# Mutating a nanobody against archaeal RNase P component 2

The target was RNase P component 2 from Archaea: MKKIKRHRYIYFEVSYVEDSLFCTHPELIQTIQKQTYKLYSKSTKELGLWVIYFDGTIGILKCYHKEKENVIKLLQSLTKIGIKTVIITTYKTSGTIQGISKKKLNYTH

The starting nanobody, numbered sequentially along its chain, was: QLQLVESGGGLVQAGGSMRLSCAASRNPSIIPNGWHRQAPGKQRELVAKIIDDRTLYADSVKGRFTISRDNTKNTVYLQMNSLKVEDTAVYYCAARDVDTLGYYWGQGTQVTVSS

Structure prediction before any mutation:
């Protein structure tokens, strides 16, 4: 019986210089794939890395729990997606998607 | 209940300098990390953002504005130098609550640059 690989879910935010044009889900995926190879000589599949949700600013991805710090480092290393200059912030990690709310970001006064 | 307290705005001559500050009151999990501005008739735009030691600036303010944080005071600052009439706007502090992931805006402070 093969060892069951545990996952971590990472909540992240993409901040842009311009608030009027955001990167797409495919652009983010392509950038992550290229950076994974650049940093680790691996595919995203080898990290168990999947972007589960991304709306242009807020995202959730999963990866193997042992790869969590590598994936956080990868996200923080991204300074561009396509032609767009970005900063990516990671906030919460969890072993379950229920521990991260993908739709519960609220602006309050 | 007001979560962010902005200060430092006002009237200044072109070429002058001004420093804005924004502190999170009463809730240390709310982390001020950015400034936006809105001029009359325009959309709100990002001015500057700081996440840990990484910064992001709008092209229109690069080299003139500097964002910084004092973590012991949970306060973000915007140092604005070489001010131009085009910098006239209401400046809003932005913050993230790192526990709830809620996002907060300050009430805004007017910066007016006279020629």
């Amino acid at each position: 019986m093969k060892k069951i690989k545990r996952h971590r879910y990472i909540y992240f935010e993409v901040s842009y210089v311009e608030d009027s044009l955001f990167c797409t889900h495919p652009e983010l995926i392509q950038t992550i794939q290229k950076q994974t190879y650049k940093l680790y000589s691996k595919s995203t599949k080898e990290l168990g890395l999947w972007v589960i949700y991304f709306d242009g600013t807020i995202g959730i991805l999963k990866c193997y729990h042992k790869e969590k710090e590598n994936v956080i480092k990868l996200l923080q290393s991204l300074t561009k997606i396509g032609i767009k200059t970005v900063i990516i912030t990671t906030y919460k990690t969890s072993g379950t998607i229920q521990g991260i709310s993908k739709k519960k970001l609220n602006y309050t006064h | 209940q007001l979560q962010l307290v902005e200060s430092g705005g006002g009237l200044v001559q072109a070429g002058g300098s001004m420093r804005l500050s924004c502190a999170a009151s009463r809730n240390p999990s709310i982390i001020p990390n950015g400034w936006h501005r809105q001029a009359p008739g325009k959309q709100r735009e990002l001015v500057a953002k700081i996440i840990d030691d990484r910064t992001l600036y709008a092209d229109s303010v690069k080299g003139r504005f500097t964002i910084s944080r004092d973590n012991t005071k949970n306060t973000v600052y915007l140092q604005m130098n070489s001010l131009k009439v085009e910098d006239t706007a209401v400046y809003y502090c932005a913050a993230r609550d790192v526990d709830t992931l809620g996002y907060y805006w300050g009430q805004g402070t007017q910066v007016t640059v006279s020629s």

All structures here were modeled, so every effect on binding is a prediction rather than a measurement.

1. The first mutant combined Ile51→Val and Leu56→Ala in CDR2 with Asp99→Gly and Gly102→Arg in CDR3, and its predicted affinity decreased. In the starting nanobody, Ile51 lay against target Ile87 and Thr89, while Leu56 covered target Ser15, Tyr16, Val17 and Ile87. The Asp99 backbone hydrogen-bonded to target Lys92, and Gly102 grazed target Asn106. The mutant could not be placed reliably on the target. Lost nonpolar surface or an altered CDR3 shape may have contributed, but no single mutation could be blamed.

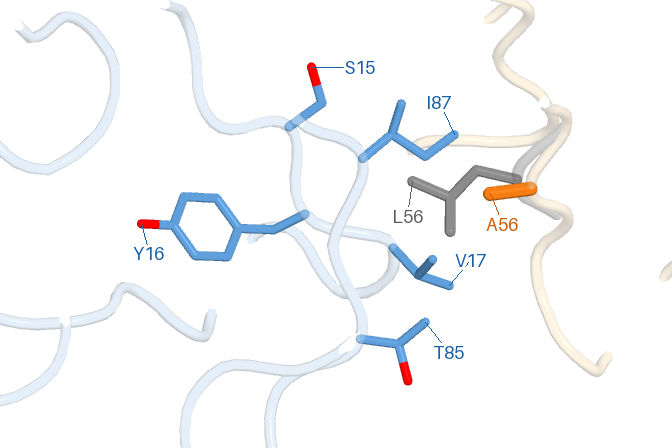
Leu56→Ala, with the old side chain in gray, the new one in orange, and target Ser15, Tyr16, Val17, Thr85 and Ile87 in blue. Only one of the repeated predictions is pictured each time, with dashes for its possible hydrogen bonds; the description keeps to bonds found in a majority of the models.

2. Tyr104→Asn in CDR3 underperformed the starting design, still the incumbent, in silico. The tyrosine had only brushed target Tyr107, yet the mutant had no dependable binding mode. So slight a contact did not explain the loss.

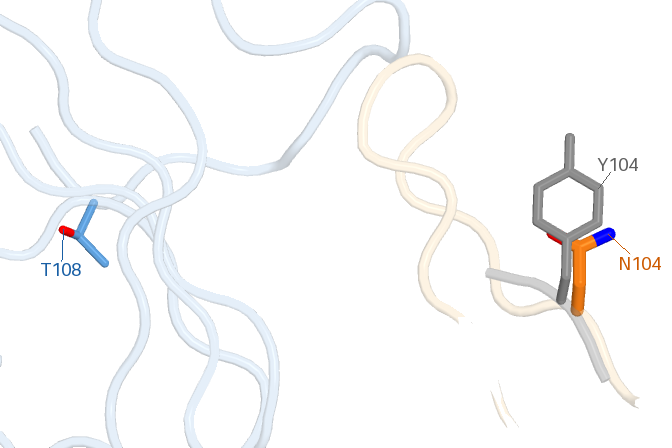
Tyr104→Asn, shown with target Thr108.

3. Leu101→His in CDR3 was predicted to be very harmful. Leucine had nestled among target Tyr11, Tyr91, Lys92 and Leu105, and with histidine no convincing complex emerged. This patch of aromatic rings and aliphatic chains probably suited a nonpolar side chain better than a ring whose nitrogens need hydrogen-bond partners.

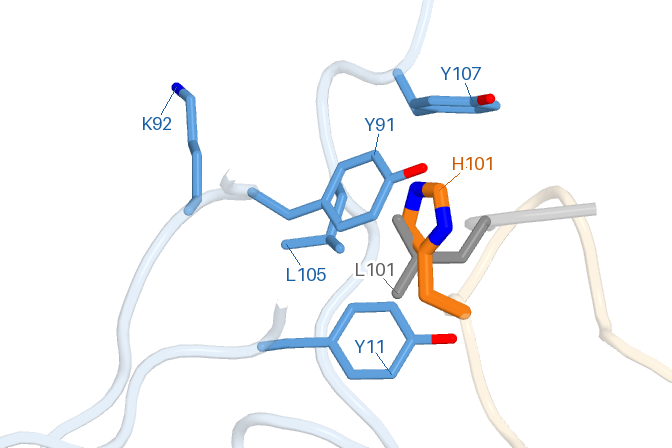
Leu101→His among target Tyr11, Tyr91, Lys92, Leu105 and Tyr107.

4. With Arg54→Trp in CDR2, predicted affinity decreased sharply. Arginine had rested on target Gln76 and Ile87 and hydrogen-bonded to the backbone of target Ile88. The mutant's position on the target was uncertain. A rigid, bulky indole presumably could not reproduce arginine's combination of flexible packing and a far-reaching polar tip.

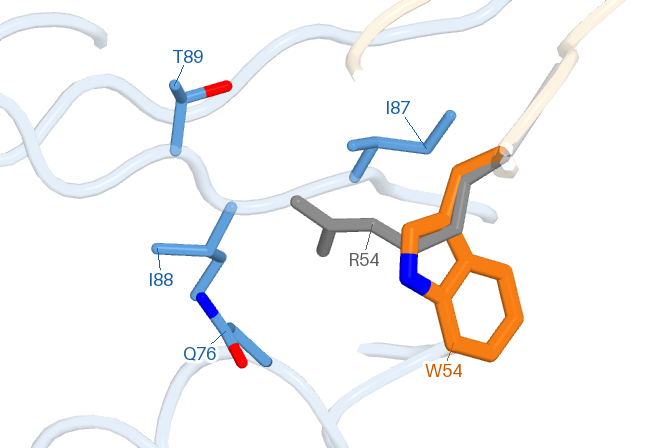
Arg54→Trp, overlaid on the earlier design's pose, with target Gln76, Ile87, Ile88 and Thr89.

5. Lys49→Asn in CDR2 was computed to be strongly unfavorable. Lysine had formed a salt bridge with target Glu13 while touching and hydrogen-bonding to target Ser15. Asparagine is shorter and uncharged, so it cannot supply that ion pair, which may be why the model found no well-defined complex.

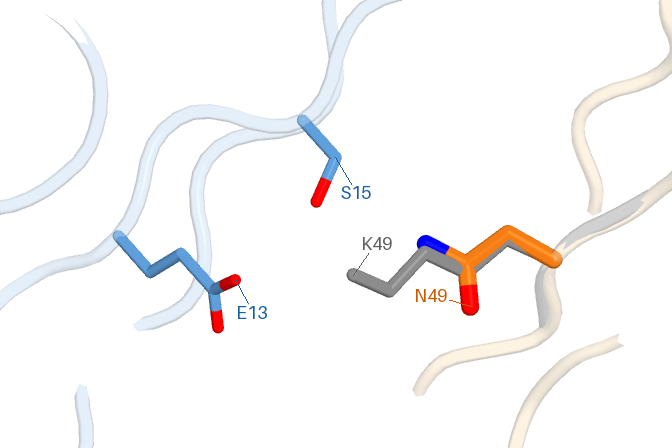
Lys49→Asn, overlaid on the earlier design's pose, with target Glu13 and Ser15.

6. Ile51→Ala in CDR2 was predicted to be helpful, and this mutant became the incumbent. Alanine still touched target Ile87 and Thr89, as isoleucine had. A methyl group was apparently enough here and may have let the loop sit more comfortably against the target strand, although the unchanged partners offered no clear explanation.

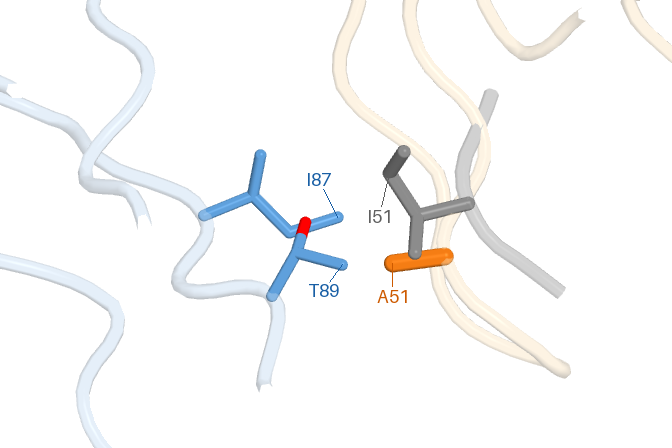
Ile51→Ala beside target Ile87 and Thr89.

7. Predicted affinity decreased when Ala58→Phe was added in CDR2. Alanine had scarcely reached target Val17, whereas phenylalanine pressed against it. The contacts did not account for the decline, but they showed that a new hydrophobic contact need not improve a design.

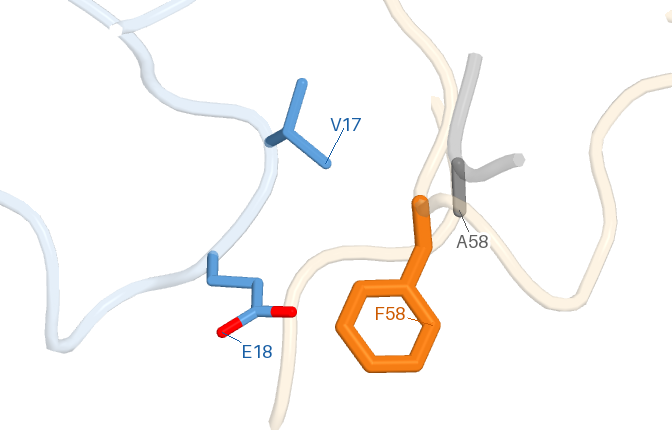
Ala58→Phe near target Val17 and Glu18.

8. Ser29→Asp and Asn33→Met in CDR1, together with Val98→Ser and Leu101→Arg in CDR3, were computed to be unfavorable. Position 29 had no steady partner before or after, and Met33 lacked asparagine's faint contact with target Tyr91. Val98 had leaned on that tyrosine, but serine only skimmed it and target Lys92. Arg101 kept leucine's contacts with target Tyr11 and Leu105 and also reached target Ile100, hydrogen-bonding to its backbone. Elsewhere, binder Pro32 met target Thr89 and binder Arg54 bonded to the backbone of target Gln76, while binder Ala51 lost its packing. The losses may have outweighed the gains.

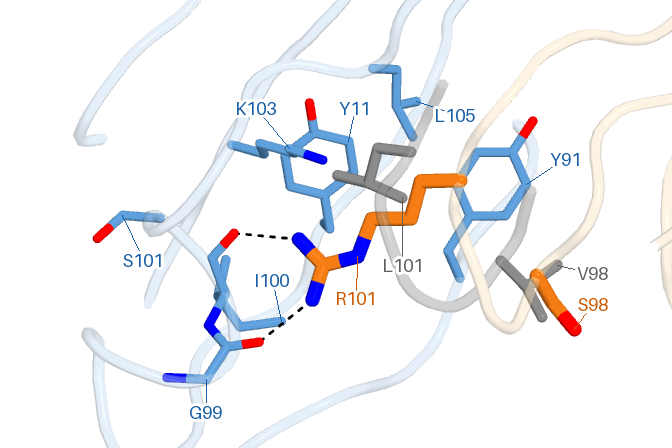
Leu101→Arg and Val98→Ser, with target residues including Tyr11, Tyr91, Ile100 and Leu105.

9. Tyr103→Arg in CDR3 outperformed the incumbent in silico and was carried forward with Ala51. Tyrosine had lain against target Tyr107, with backbone-to-backbone hydrogen bonds to target Asn106 and Thr108. Arginine exchanged these for a salt bridge with target Glu13, already the partner of binder Lys49 and Arg96. More positive charge around this strand glutamate seemed to be worth more than the contacts near the target's C-terminus.

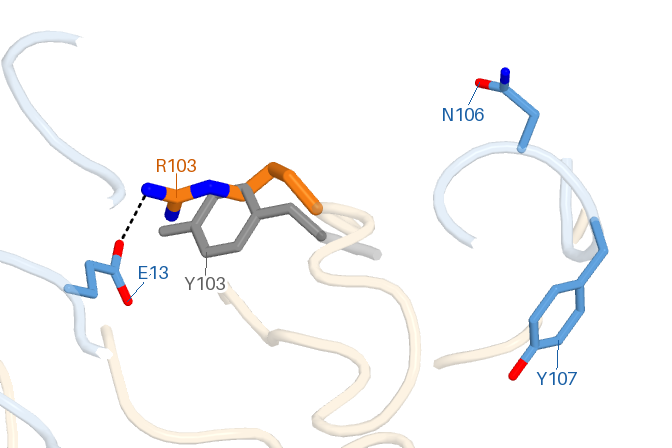
Tyr103→Arg with target Glu13, Asn106 and Tyr107.

10. Combining Leu56→Trp in CDR2 with Arg96→Tyr, Thr100→Phe and Tyr104→Leu in CDR3 was predicted to be harmful. Trp56 kept target Val17 and Ile87 but lost Val86. Tyr96 still met target Tyr91, without arginine's salt bridge to target Glu13 or its contact with Ile58. Phe100 newly reached target Lys102 and Lys103, while position 104 remained unengaged. The nanobody shifted, gaining framework contacts with target Val17, Asp19 and Ser20 as its own Lys49, Ala51 and Arg54 left target Ile87. The missing ion pair and loosened CDR2 were plausible causes, though neither was isolated.

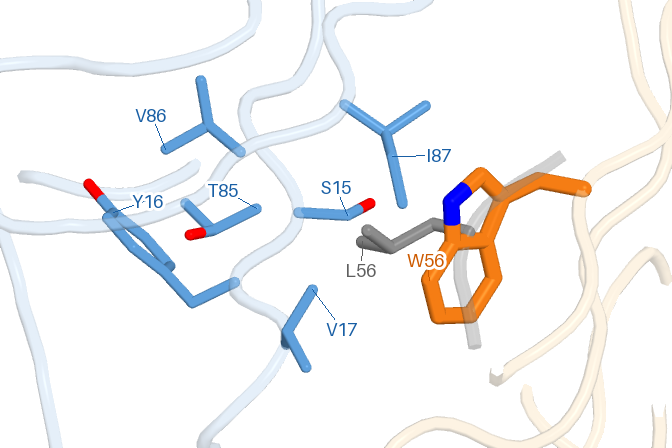
Leu56→Trp with target Ser15 to Val17 and Thr85 to Ile87.

11. A mutant carrying Asn33→Met in CDR1 and Val98→Thr, Gly102→Pro and Arg103→Lys in CDR3 underperformed by a wide margin in silico. Met33 lost asparagine's hydrogen bond to target Tyr91, although Thr98 stayed against that ring, and Pro102 gained only a glancing contact with target Tyr107. Lys103 hardly reached target Glu13, suggesting that the salt bridge depended on arginine's length and shape as well as its charge. Binder Pro32 and Leu101 gained packing around target Tyr91, but binder Lys49 and Ala51 lost theirs around target Ile87. The cost could not be divided among the mutations.

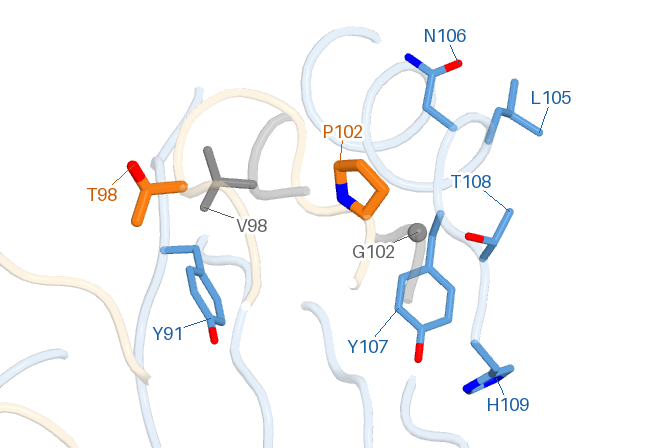
Val98→Thr and Gly102→Pro with target Tyr91 and Leu105 to His109.

12. Asn33→Met in CDR1, Asp52→Ala and Arg54→Leu in CDR2, and Arg96→Ile in CDR3 together decreased predicted affinity greatly. Asn33 had hydrogen-bonded to target Tyr91, and Asp52 had lightly touched target Gln76. No trustworthy arrangement was found for the mutant. Leucine and isoleucine side chains could replace neither the Arg54 bond to the backbone of target Ile88 nor the Arg96 salt bridge to target Glu13, so removing several polar anchors at once was a likely cause.

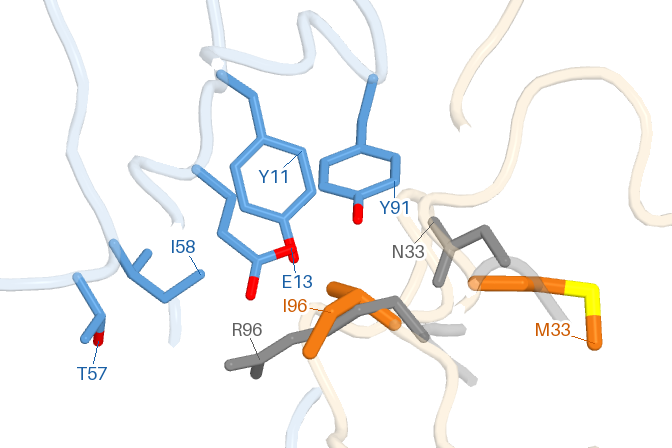
Arg96→Ile and Asn33→Met, overlaid on the earlier design's pose, with target Tyr11, Glu13, Thr57, Ile58 and Tyr91.

13. Pro32→Ser in CDR1 was computed to be highly unfavorable. Proline had no lasting target contact, whereas serine hydrogen-bonded to target Glu13. The nanobody also moved: its Ile31 came against target Glu13 and Tyr91, its Asn33 lost the bond to Tyr91, and its Lys49 and Ala51 parted from target Ile87. With these neighbors in the loop, the new hydrogen bond appeared to come at the price of a poorer overall fit.

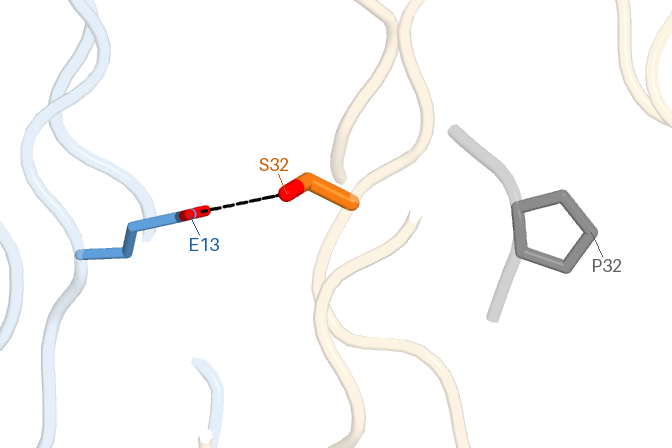
Pro32→Ser with target Glu13, the earlier binder overlaid on the mutant's pose.

14. With Ile31→Pro, Pro32→Ser and Asn33→Met in CDR1 and Val98→Thr in CDR3, predicted affinity increased, and all four mutations joined the incumbent. In a shifted pose, Pro31 settled against target Tyr91 and Ser32 against target Thr89, where neither position had held a steady contact. Met33 gave up the hydrogen bond to Tyr91, and Thr98 only grazed target Tyr91 and Lys92. Binder Leu101 gained contact with Tyr91, while binder Ala51 left target Ile87 and binder Leu56 left target Val86. Ser32 had been predicted to be harmful alone, and Met33 and Thr98 had appeared in losing combinations. Pro31 may have reshaped the loop to accommodate them, but it was never tested alone, so the credit belonged to the set.

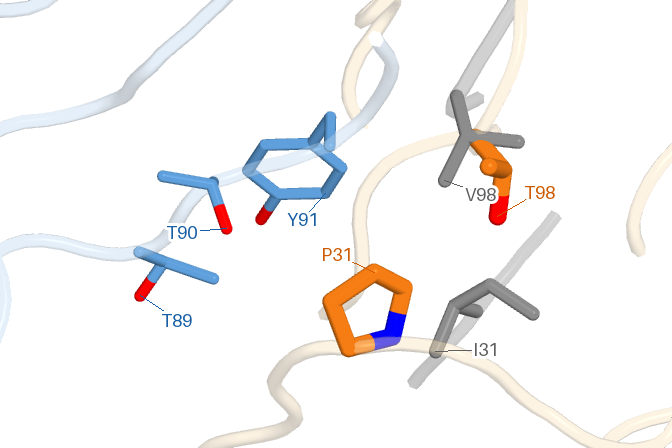
Val98→Thr and Ile31→Pro with target Thr89, Thr90 and Tyr91.

15. Asp99→Ile in CDR3 underperformed the new incumbent in silico. The hydrogen bond from this residue's backbone to target Lys92 disappeared, isoleucine found no steady partner, and binder Leu101 lost contact with target Ile58. A side chain can affect a backbone bond indirectly, and here the branched, nonpolar residue may have changed how the loop lay.

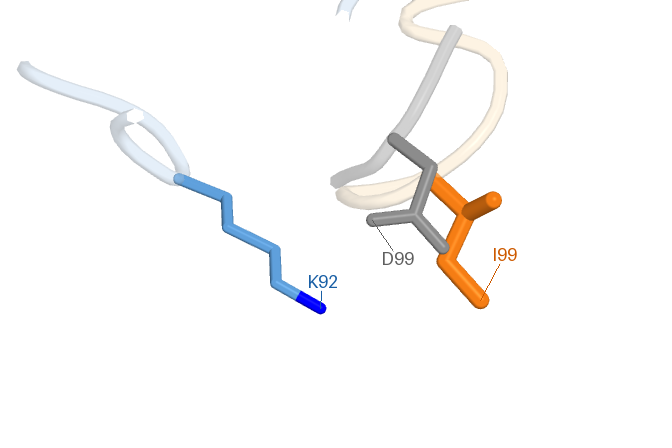
Asp99→Ile near target Lys92.

16. Thr98→Phe in CDR3 was predicted to be severely harmful. Where threonine had made only light contacts, the ring lodged against target Tyr11, Ile58 and Tyr91, and the pose changed. Binder Ile30 reached Tyr91 as binder Arg96 left it, binder Ser32 traded target Thr89 for a bond to target Glu13, and binder Asp99 lost its bond to target Lys92. The ring probably intruded on the patch that binder Leu101 already occupied, disturbing the surrounding interface.

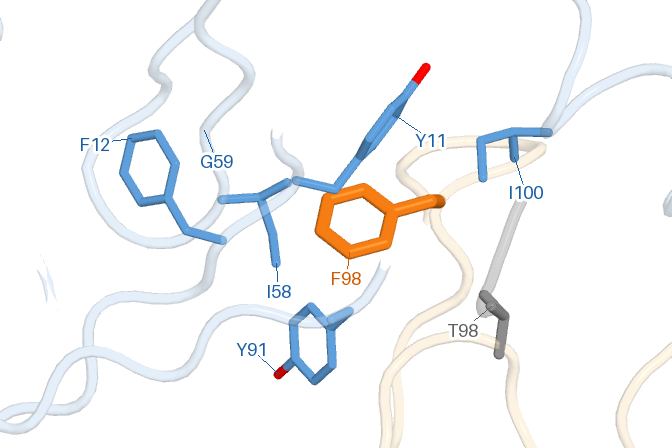
Thr98→Phe with target residues including Tyr11, Ile58 and Tyr91, the earlier binder overlaid on the mutant's pose.

17. Thr100→Phe in CDR3 brought a large decrease in predicted affinity. Threonine had just skirted target Ile100 and Leu105, while phenylalanine lay on target Tyr107. Meanwhile, binder Asp99 lost its backbone bond to target Lys92, and binder Leu101 withdrew from target Ile58 and Tyr91. Accommodating the ring seemed to pull both neighbors away from more useful contacts.

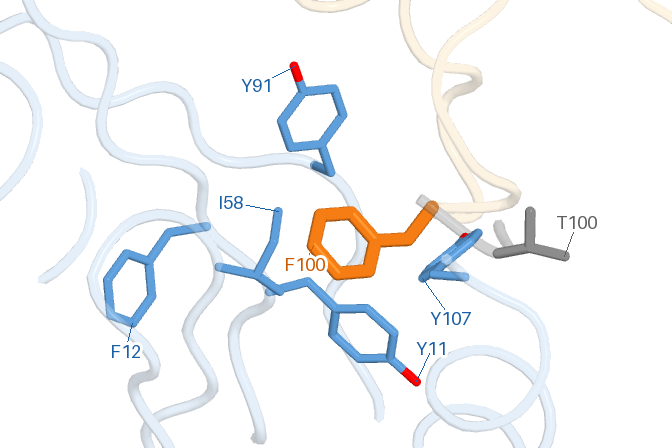
Thr100→Phe with target Tyr11, Phe12, Ile58, Tyr91 and Tyr107.

18. Leu56→Asn in CDR2 was computed to be very unfavorable. Leucine had spanned target Ser15, Tyr16, Val17 and Ile87, and the mutant had no reliable placement. Asparagine is only somewhat smaller but much more polar, which suggested that this surface needed a hydrophobic partner.

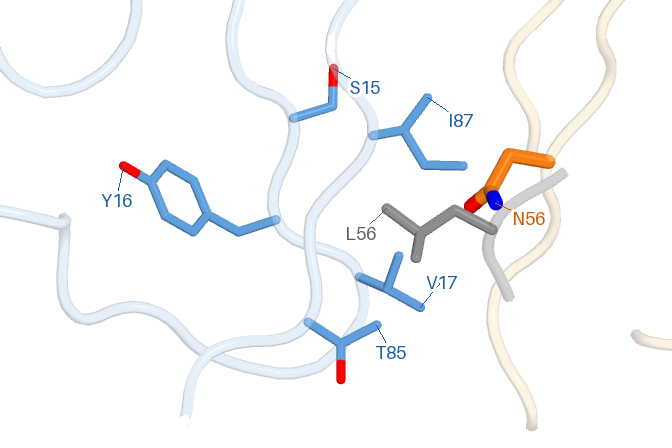
Leu56→Asn with target Ser15, Tyr16, Val17, Thr85 and Ile87.

19. Asp99→Glu in CDR3 was predicted to be harmless but no real improvement, so the incumbent kept its aspartate. Glutamate preserved the backbone hydrogen bond to target Lys92 and added a salt bridge to the same lysine. The costs of shedding water and ordering a longer side chain may have offset the new ion pair.

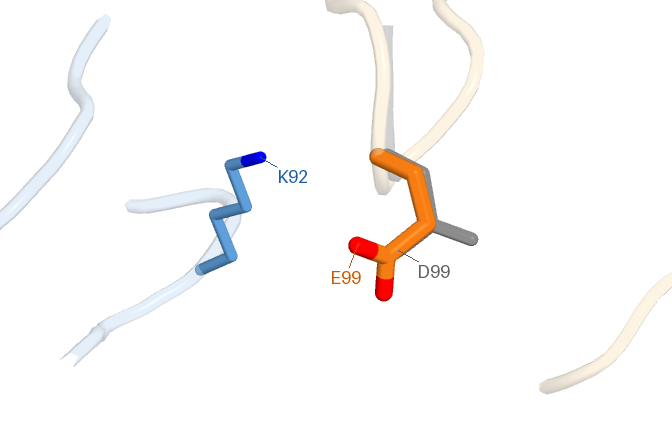
Asp99→Glu near target Lys92.

The best design overall was mutant 14, which far outperformed the starting nanobody in silico. It carried Ile31→Pro, Pro32→Ser, Asn33→Met, Ile51→Ala, Val98→Thr and Tyr103→Arg, and its interface was modeled with confidence.

Its sequence was: QLQLVESGGGLVQAGGSMRLSCAASRNPSIPSMGWHRQAPGKQRELVAKIADDRTLYADSVKGRFTISRDNTKNTVYLQMNSLKVEDTAVYYCAARDTDTLGRYWGQGTQVTVSS

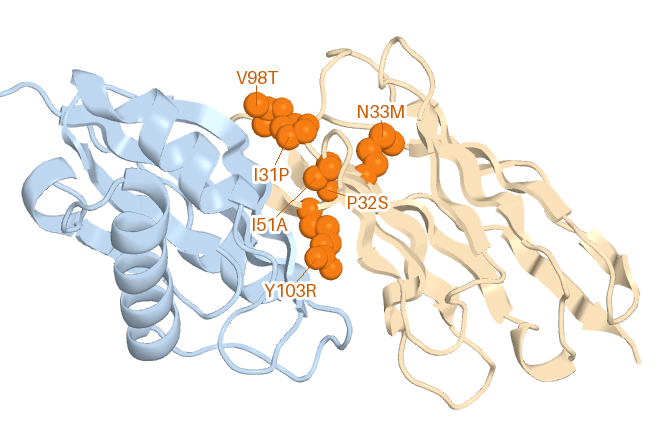
The whole final complex, with the target in pale blue, the binder in pale orange, and side chains that differ from the start as orange spheres.

The predictions favored long, positively charged side chains around target Glu13, supplied by binder Lys49, Arg96 and Arg103. They also favored leucine on two largely nonpolar patches: binder Leu56 on target Ser15, Tyr16, Val17 and Ile87, and binder Leu101 on target Tyr11, Ile58 and Tyr91. Binder Arg54 added a hydrogen bond to the backbone of target Ile88, and either acidic residue at binder position 99 preserved the backbone bond to target Lys92. Alanine was preferred to isoleucine at binder position 51. Binder Pro31 and Ser32, resting on target Tyr91 and Thr89, were favored as a set with binder Met33 and Thr98.

The predictions argued against polar replacements for the two leucines, against giving up Lys49 or Arg54, against isoleucine at binder position 99, and against introducing Ser32 or Asn104 alone. Phenylalanine at binder positions 58, 98 and 100 made new contacts yet lowered predicted affinity each time, so the models favored preserving the existing charge pairing and leucine packing over adding bulk around them.